# Reading an Acidic, Aromatic Surface with a Nanobody

Start with a phenylalanine. It sits on a strand of the target with its ring available to a binder, and greasy neighbors lie close by. Around that patch runs a rim of acidic residues, so a binder here has to satisfy both oil and charge.

The target is a bacterial protein annotated as a phage ABA sandwich domain-containing protein, and the binder is a nanobody. Nothing here has been measured: structures and outcomes alike are computed. Residues are numbered sequentially along each chain shown.

Target sequence: MPKMPLWKTPKDIAKALEDGDGFWEDERWSPIMLIVMSGTEYEGREISVAWQIEFDPSEDVFEAANARLEDKEIDPDGYGWGEYIQKAIQESNPVLAKRLHTTDCELGTCVIWVESEDDCRALLEATWKLIFTE

Starting nanobody, our first baseline: QVQLVESGGGLVQAGASLRLSCAASGSFASSASADVGWYRQAPGKQRELVAAIISKDRSTNYADSVKGRFTISRDRAKNMVYLQMNSLKPEDTAVYYCNFVVTIAGRELDSWGQGTQVTVSS

Modelled complex:
């Protein structure tokens, strides 16, 4: 089982985003991609920083995790994983579950984003555990 | 944002094959949610879709004029997108552009390469 990375981000995320032309990402969480983006609008609200995780469940590294979803009769695609993660978080952290944005999920990619660093840490750590530790 | 560099173009005879490569680097180069594609533009014409891999529905799409002759593929481990072009015709003469489209927090980000020239002589 792969070891979960330590949560580590720039002390000044706004500066890191400026230096990265509006983006910052962390490859240590591979095969899950962590992406941070400055400034966006969502449903008429200004969002100063968006925190996104995404992964392609067809990659070989997800084979065991996908088999567990199939045993639960959940399609192991981006939609199925998005729904599964949201339901799991609803059971363990219902406050976080209300703040997840899952509508960018696609057949080929599970995509979830949130509006804060603390929520992203909780989301990413929970997602890691669901995939690699069951 | 992703940086795209195309290569593999050149001058060839009708009936020949070429393989175009697109090297992706920078932010999102390995993104699974990216739609990737090849477009082409002949002199005096609008840019047209040649081939695309669409993450949204895991589909691969081709222009009717290239079906059966061209094949798009992506190697995400190497951050490469390819276009295998077989049975080339003079009508395939164009500048070929690599394209990446990714969505981050509902915002669509569209990137293009500088293009590579393909010329097919009769």
């Amino acid at each position: 089982m792969p070891k979960m990375p330590l949560w580590k981000t720039p002390k000044d995320i706004a500066k890191a985003l400026e230096d990265g032309d509006g983006f910052w990402e962390d490859e240590r969480w591979s095969p899950i991609m962590l992406i941070v983006m400055s400034g966006t609008e969502y449903e008429g609200r200004e969002i100063s920083v968006a925190w996104q995780i995404e992964f392609d469940p067809s990659e070989d590294v997800f084979e065991a995790a996908n088999a567990r979803l199939e045993d639960k009769e959940i399609d192991p695609d981006g939609y199925g994983w998005g729904e599964y993660i949201q339901k799991a978080i609803q059971e363990s952290n219902p406050v976080l579950a209300k703040r997840l944005h899952t509508t960018d999920c696609e057949l080929g990619t599970c995509v979830i984003w949130v509006e804060s660093e603390d929520d992203c840490r909780a989301l990413l750590e929970a997602t890691w555990k669901l995939i690699f530790t069951e | 944002q992703v940086q795209l560099v195309e290569s593999g173009g050149g001058l060839v005879q009708a009936g020949a094959s070429l393989r175009l490569s697109c090297a992706a680097s920078g932010s999102f180069a390995s993104s699974a949610s990216a739609d990737v594609g090849w477009y082409r533009q002949a002199p005096g014409k609008q840019r047209e879709l040649v081939a695309a891999i669409i993450s949204k529905d895991r589909s691969t799409n081709y222009a009717d004029s290239v079906k059966g002759r061209f094949t798009i593929s992506r190697d995400r481990a190497k951050n490469m997108v390819y276009l295998q072009m077989n049975s080339l015709k003079p009508e395939d003469t164009a500048v070929y552009y690599c394209n990446f489209v990714v969505t981050i927090a509902g915002r669509e980000l569209d990137s293009w390469g500088q293009g590579t020239q393909v010329t097919v002589s009769s």

That phenylalanine is the target's F23, with I35 and M37 nearby. The acids include E54, D56, E59 and E106. In the starting model, binder F28 and L109 cover F23, I104 covers I35 and M37, and CDR1 and CDR2 work along the acidic loops. Binder D35 lies near target E106, like charge beside like.

## A to P at position 32, with R to K at position 107

Our first design carries two mutations. In CDR1, A32 packs against target D56, and its backbone hydrogen-bonds to T109. In CDR3, R107 lies against M37.

Predicted binding is improved, and this design becomes the baseline. P32 now packs against E54, F55, D56 and T109 and keeps the T109 bond, while the K107 side chain hydrogen-bonds to the backbone of E41. The broader contact at 32 probably helps, but the pair alone can't divide the credit.

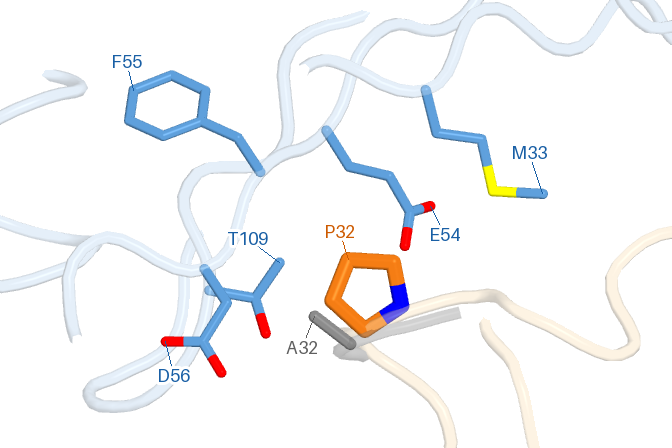
A to P at position 32, with the old side chain gray, the new one orange and target residues M33, E54, F55, D56 and T109 blue. Here and below, any dashes link polar atoms that lie close in one sampled model; the text follows the consensus of the predictions, so the two can differ.

## A to L at position 105

Now the middle of CDR3. A105 is small; it rests on target W113, and its backbone bonds to Q52.

This mutation is disfavored by the calculation, so the baseline stays. L105 does reach more surface, touching M37, A50 and W113. But its backbone bond to Q52 disappears, as does the one from T103, and I104 slides off I35 and M37. The larger side chain seems to disturb its neighbors more than it helps.

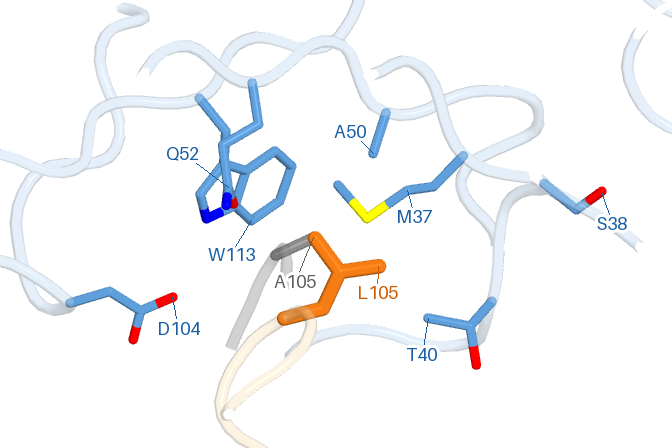
A to L at position 105, near target residues M37, A50, Q52 and W113.

## P to R at position 32

Back to CDR1, where P32 sits among E54, F55, D56 and T109. Arginine brings a positive charge to an acidic neighborhood.

The design underperforms in silico, and P32 is kept. R32 does form a salt bridge with E59, and its backbone bonds to both E54 and T109. However, it gives up the packing on F55, and F28 loses I35. The new charge pairing apparently doesn't repay the lost packing.

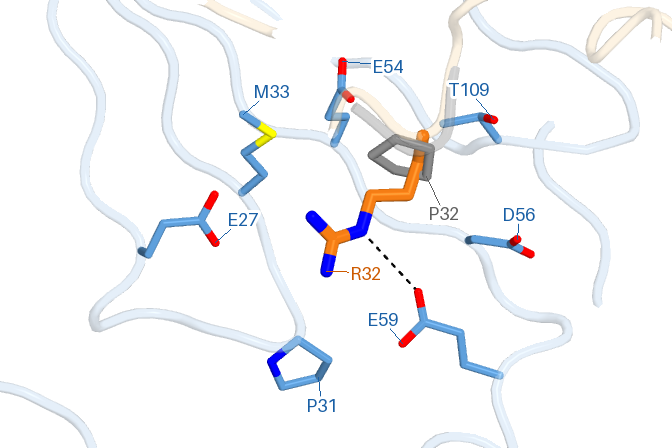
P to R at position 32, near target residues E54, D56, E59 and T109.

## R to G at position 58

In CDR2, the R58 side chain hydrogen-bonds to the backbone of target L107 and packs on L107 and G108. Glycine removes that side chain altogether.

Predicted binding is reduced; the baseline holds. G58 makes no steady contact with the target, and neighboring S55 loses its bonds to G108 and T109. R76 picks up packing on D56, which doesn't seem to compensate. The likely reason is simple: the side chain was doing work.

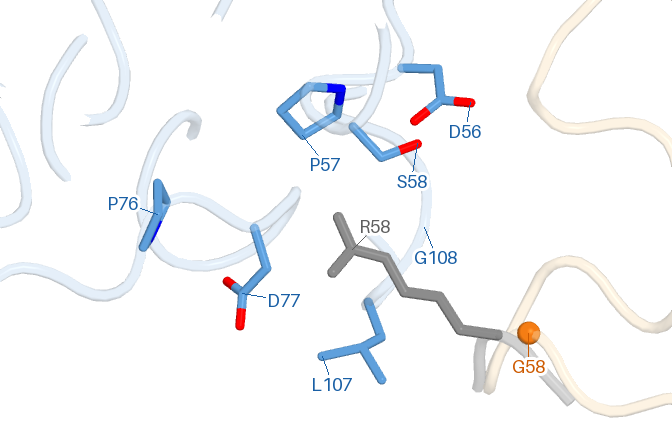
R to G at position 58, near target residues D56, L107 and G108.

## G to V at position 106

G106 has no side chain to offer. Its contribution is a backbone hydrogen bond to target D104.

Valine here is predicted to be strongly damaging, and the baseline is unchanged. The model no longer places the binder with confidence, so there are no contacts to interpret. One inference is that this turn of CDR3 needs the freedom that only glycine's backbone has.

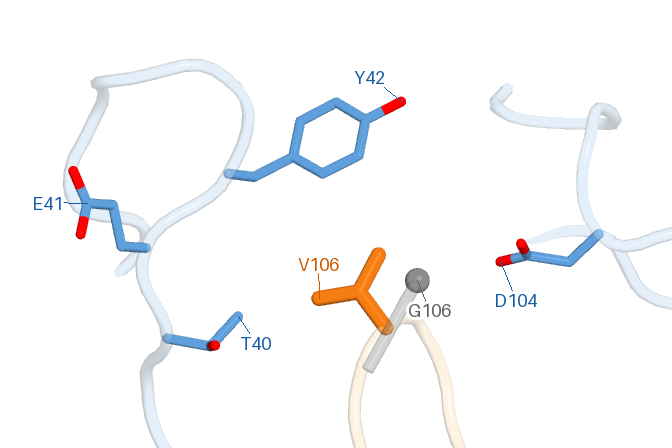
G to V at position 106, near target residues T40, E41, Y42 and D104.

## I to W at position 104, with G to Y at position 106

Two neighbors in CDR3 change together. I104 packs on I35, M37 and Q52; G106 holds its backbone bond to D104.

The pair is disfavored by the calculation and isn't carried forward. Yet the contacts multiply: W104 spreads over F23, I35, M37, Q52 and D104 and bonds to E54, while Y106 covers M37, A50 and W113, among others. The whole binder shifts, though, and CDR1 pays: S31 loses its bond to E54, and P32 loses E54 and F55. That may be the cost, but we can't say which aromatic causes it.

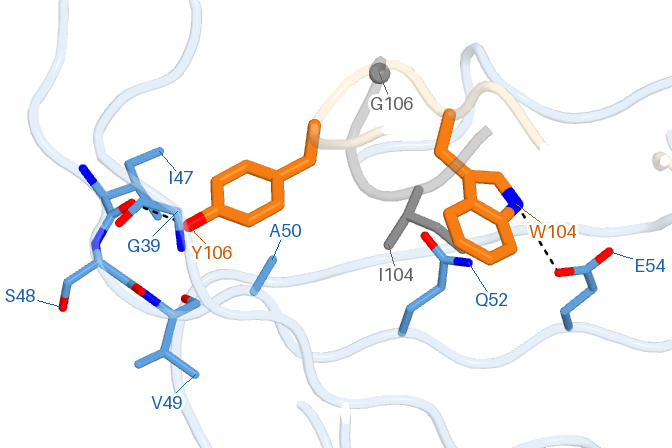
I to W at position 104 and G to Y at position 106, near target residues G39, I47, A50, Q52 and E54.

## S to I at position 33

S33 in CDR1 bonds to target E54 through both its side chain and its backbone, and it packs on T109.

Predicted binding is reduced, so serine remains. I33 packs on E106, T109 and V111, but both bonds to E54 are gone. A greasy side chain can't hydrogen-bond to an acid, which probably explains at least part of the loss.

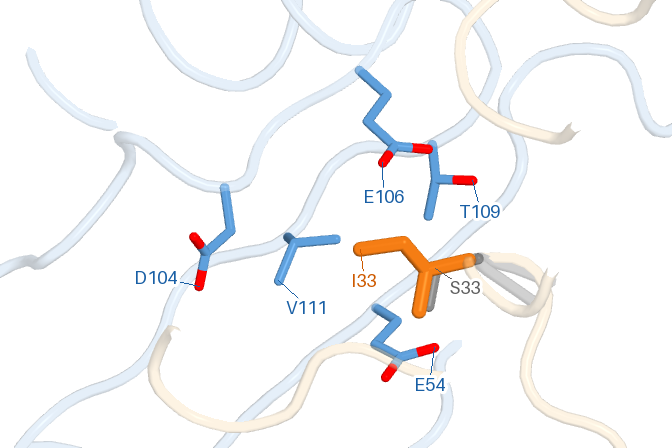
S to I at position 33, near target residues E54, E106, T109 and V111.

## K to R at position 107

This mutation restores the starting arginine while keeping P32. The baseline K107 side chain bonds to the backbone of target E41.

Predicted binding is essentially unchanged, and K107 stays. R107 only brushes M37, G39 and T40. Either positive side chain is tolerated, which suggests that the first design owed most of its predicted gain to the proline.

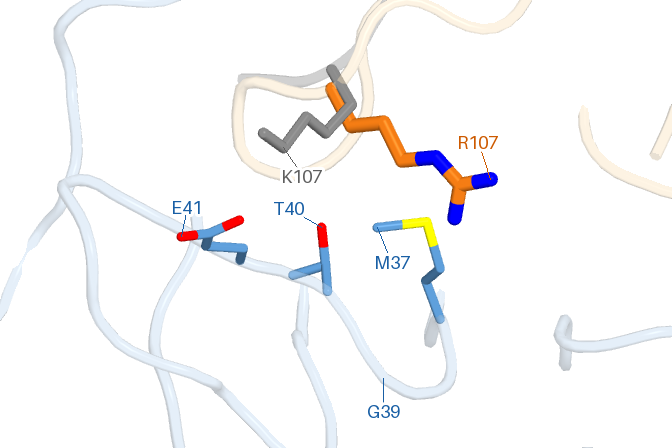
K to R at position 107, near target residues M37, G39, T40 and E41.

## R to K at position 58, with K to D at position 107

One mutation keeps a positive charge; the other reverses one. R58 holds L107 and G108, and K107 bonds to the backbone of E41.

Together they underperform in silico, and neither is kept. K58 forms a salt bridge with D56, bonds to the target's own S58 and packs on G108, but it lets go of L107. D107 bonds to T40. Adding a negative charge near E41 could hurt, though the two effects remain tangled.

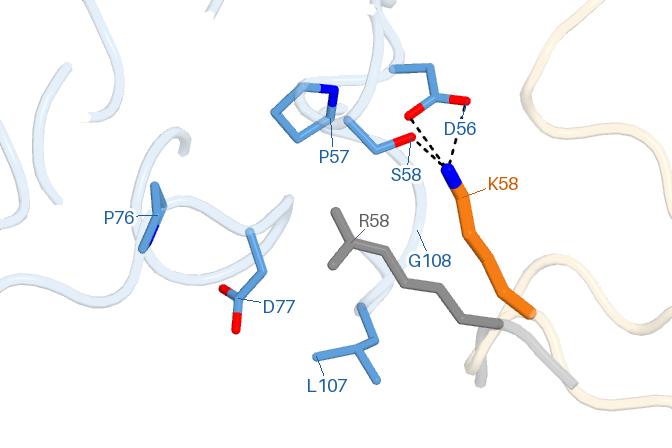
R to K at position 58, near target residues D56, S58, L107 and G108.

## P to L at position 32

Position 32 again, with proline on E54, F55, D56 and T109. Leucine is also greasy, but more flexible.

It is predicted to be severely damaging; proline stays. L32 keeps E54 and F55, and its backbone bonds to E54 and T109, but packing on D56 and T109 goes. Elsewhere, R58 loses L107 and K107 loses E41. These losses point the right way without fully explaining so large a drop.

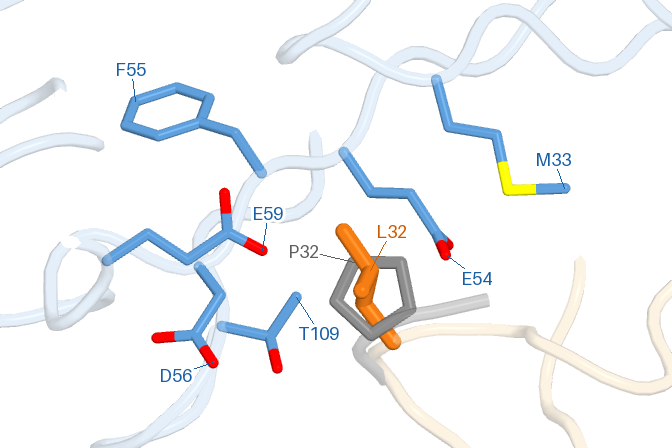
P to L at position 32, near target residues E54, F55, D56 and T109.

## P to V at position 32

Valine is closer to proline in size, and it takes over the same spot.

The calculation disfavors it too, and the baseline stands. V32 packs on E54, F55 and D56, missing only T109, and its backbone bonds to E54 as well as T109. The contacts hardly account for the result. Perhaps proline's rigid ring suits the loop itself.

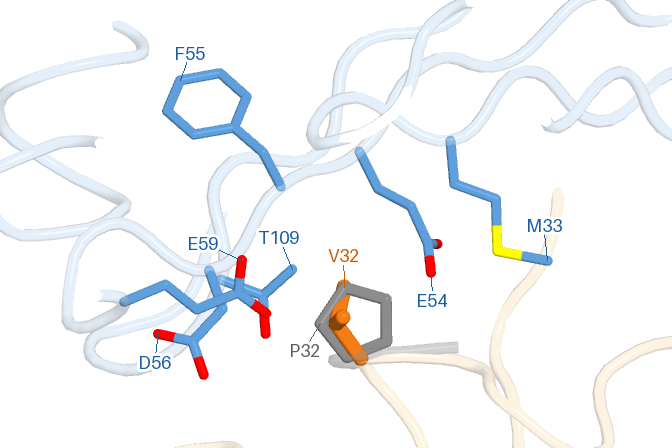
P to V at position 32, near target residues E54, F55, D56 and T109.

## P to N at position 32

Next, a polar side chain replaces proline at the same place.

Predicted binding falls sharply, and P32 is retained. N32 still packs on F55, D56 and T109, with backbone bonds to E54 and T109; only the packing on E54 is missing. That is a small change in contacts for a large predicted loss, so the list doesn't explain it.

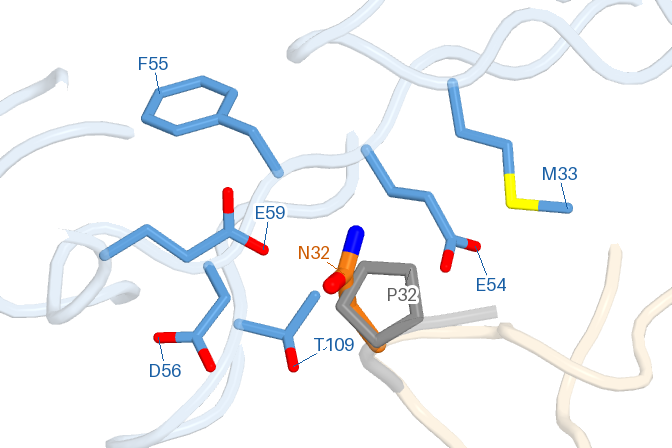
P to N at position 32, near target residues E54, F55, D56 and T109.

## S to Y at position 33, with S to A at position 55

Two serines change at once. S33 bonds to E54 and packs on T109. S55, in CDR2, bonds to E106 and T109, and its backbone pairs with that of G108.

This design is predicted to be badly damaged, and the baseline is untouched. No trustworthy placement of the binder survives, so contacts can't guide us. Alanine removes a hydrogen-bonding group and tyrosine adds bulk; either could contribute.

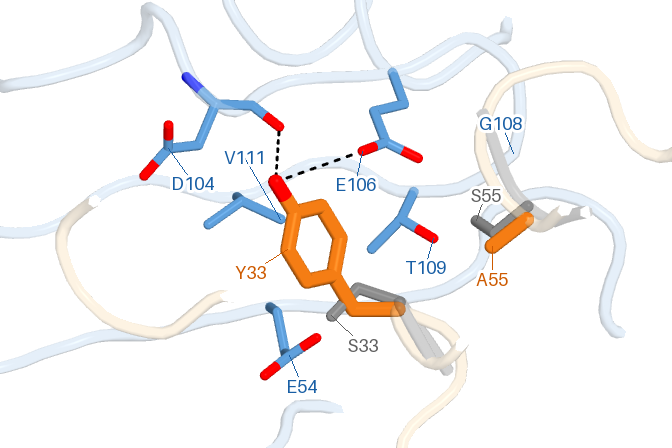
S to Y at position 33 and S to A at position 55, near target residues E54, E106, G108 and T109.

## T to I at position 103

T103 in CDR3 touches the target through its backbone, bonded to Q52.

The mutation is tolerated: predicted binding is about the same, and the baseline remains. I103 keeps the Q52 bond and adds packing on D104. Since the bond comes from the backbone, the side chain probably matters little.

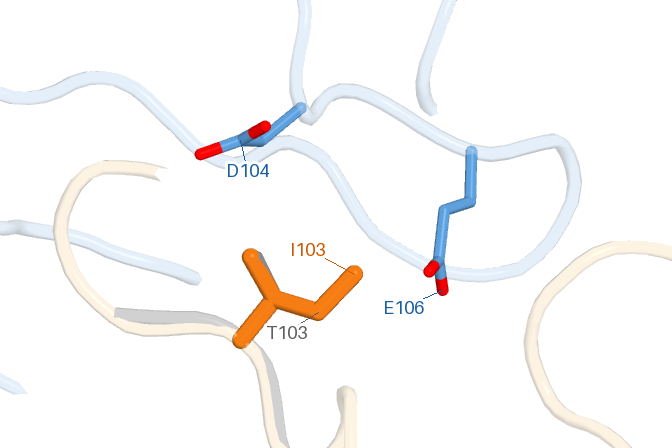
T to I at position 103, near target residues D104 and E106.

## P to H at position 32

Histidine brings a ring and polar nitrogens to proline's place.

It underperforms in silico, and proline is kept once more. H32 retains all four packing partners, bonds to the backbone of the target's P31 and adds a backbone bond to E54. S33, however, loses a hydrogen bond to E54. More contacts at one residue don't guarantee a better prediction.

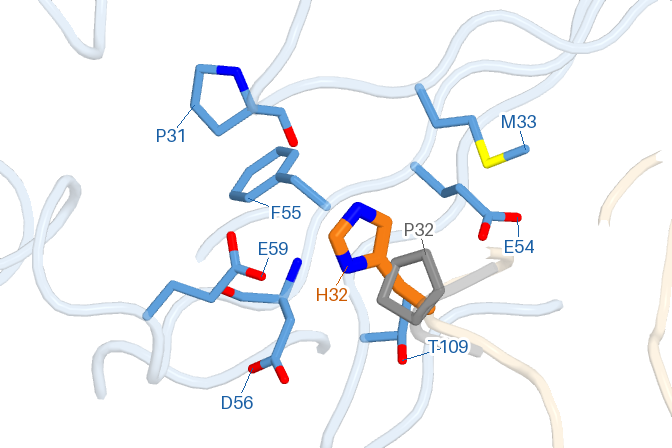
P to H at position 32, near target residues P31, E54, F55, D56 and T109.

## S to F at position 30, with R to Y at position 58

S30 in CDR1 only grazes target M33. R58 again holds L107 and G108.

Predicted binding is reduced, and neither mutation is adopted. F30 still only grazes M33, and Y58 reproduces R58's listed contacts. Nearby, P32 and S55 each lose a bond to T109. Losing arginine's positive charge beside an acidic surface may matter, but the pair isn't separated.

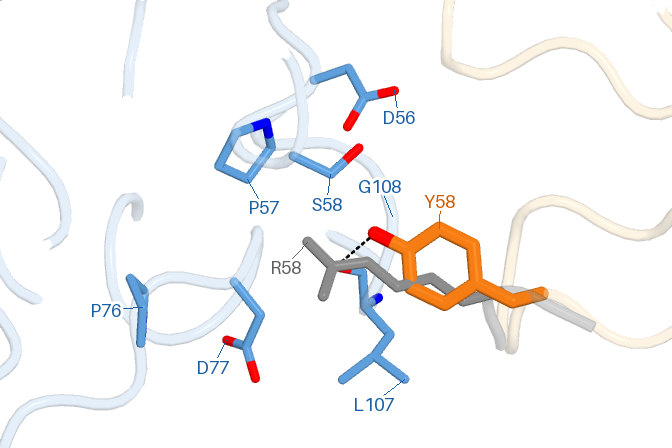
R to Y at position 58, near target residues D56, L107 and G108.

## F to Y at position 28

We return to the phenylalanine patch. Binder F28 packs on F23 and I35, and its backbone bonds to E25.

The mutation is predicted to be advantageous, and Y28 enters the baseline. It keeps all those contacts. I104 trades I35 for F23, and K107 trades its E41 bond for packing on M37. Tyrosine retains the aromatic ring and adds a polar hydroxyl, which may suit this mixed surface, though the contacts don't show why it ranks higher.

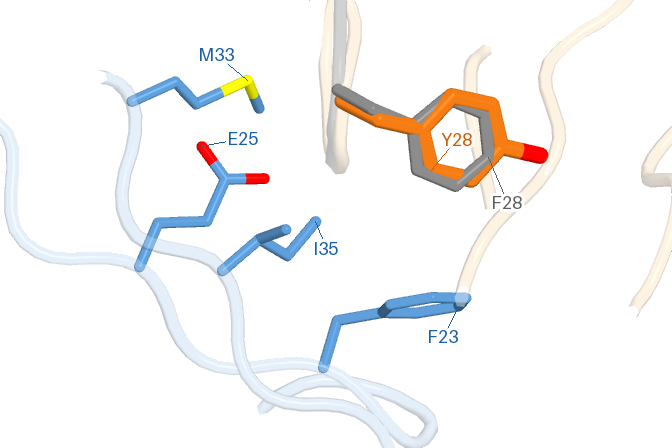
F to Y at position 28, near target residues F23, E25, M33 and I35.

## The best design overall

The best design combines P32, K107 and Y28, and its predicted binding is far better than the starting nanobody's.

Final nanobody sequence: QVQLVESGGGLVQAGASLRLSCAASGSYASSPSADVGWYRQAPGKQRELVAAIISKDRSTNYADSVKGRFTISRDRAKNMVYLQMNSLKPEDTAVYYCNFVVTIAGKELDSWGQGTQVTVSS

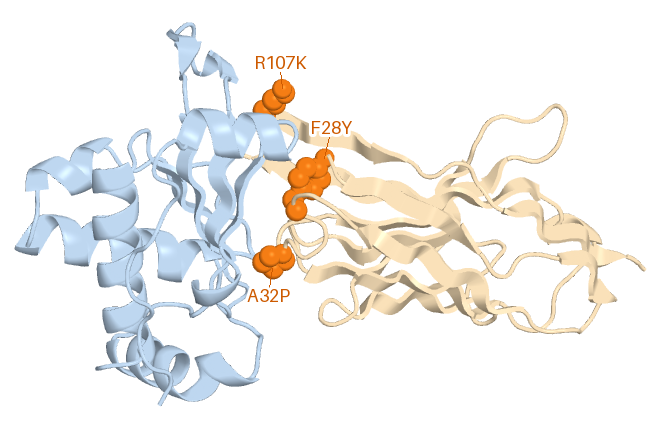
The whole final complex, with the target pale blue, the binder pale orange and the side chains that differ from the start as orange spheres.

## What this target wants from a binder

The predictions favor an aromatic residue at binder position 28, over F23 and I35, with tyrosine ahead of phenylalanine. At 32 they favor proline: arginine, leucine, valine, asparagine and histidine all fall short, even when they keep its backbone bond to T109.

Position 33 favors a small, polar serine beside E54; isoleucine alone is worse, and tyrosine fails in a pair. Position 58 favors arginine. Glycine shows that the side chain matters, while the lysine and tyrosine results are clouded by partner mutations. S55 looks useful from its bonds, but it was never tested alone.

In CDR3, keep alanine at 105 and glycine at 106, where valine is strongly disfavored. Position 103 is forgiving, and 107 accepts lysine or arginine; aspartate there is doubtful.

What to avoid, then, is bulk in the tight part of CDR3, lost hydrogen bonds to E54, and the assumption that an extra salt bridge or a longer list of contacts means stronger predicted binding.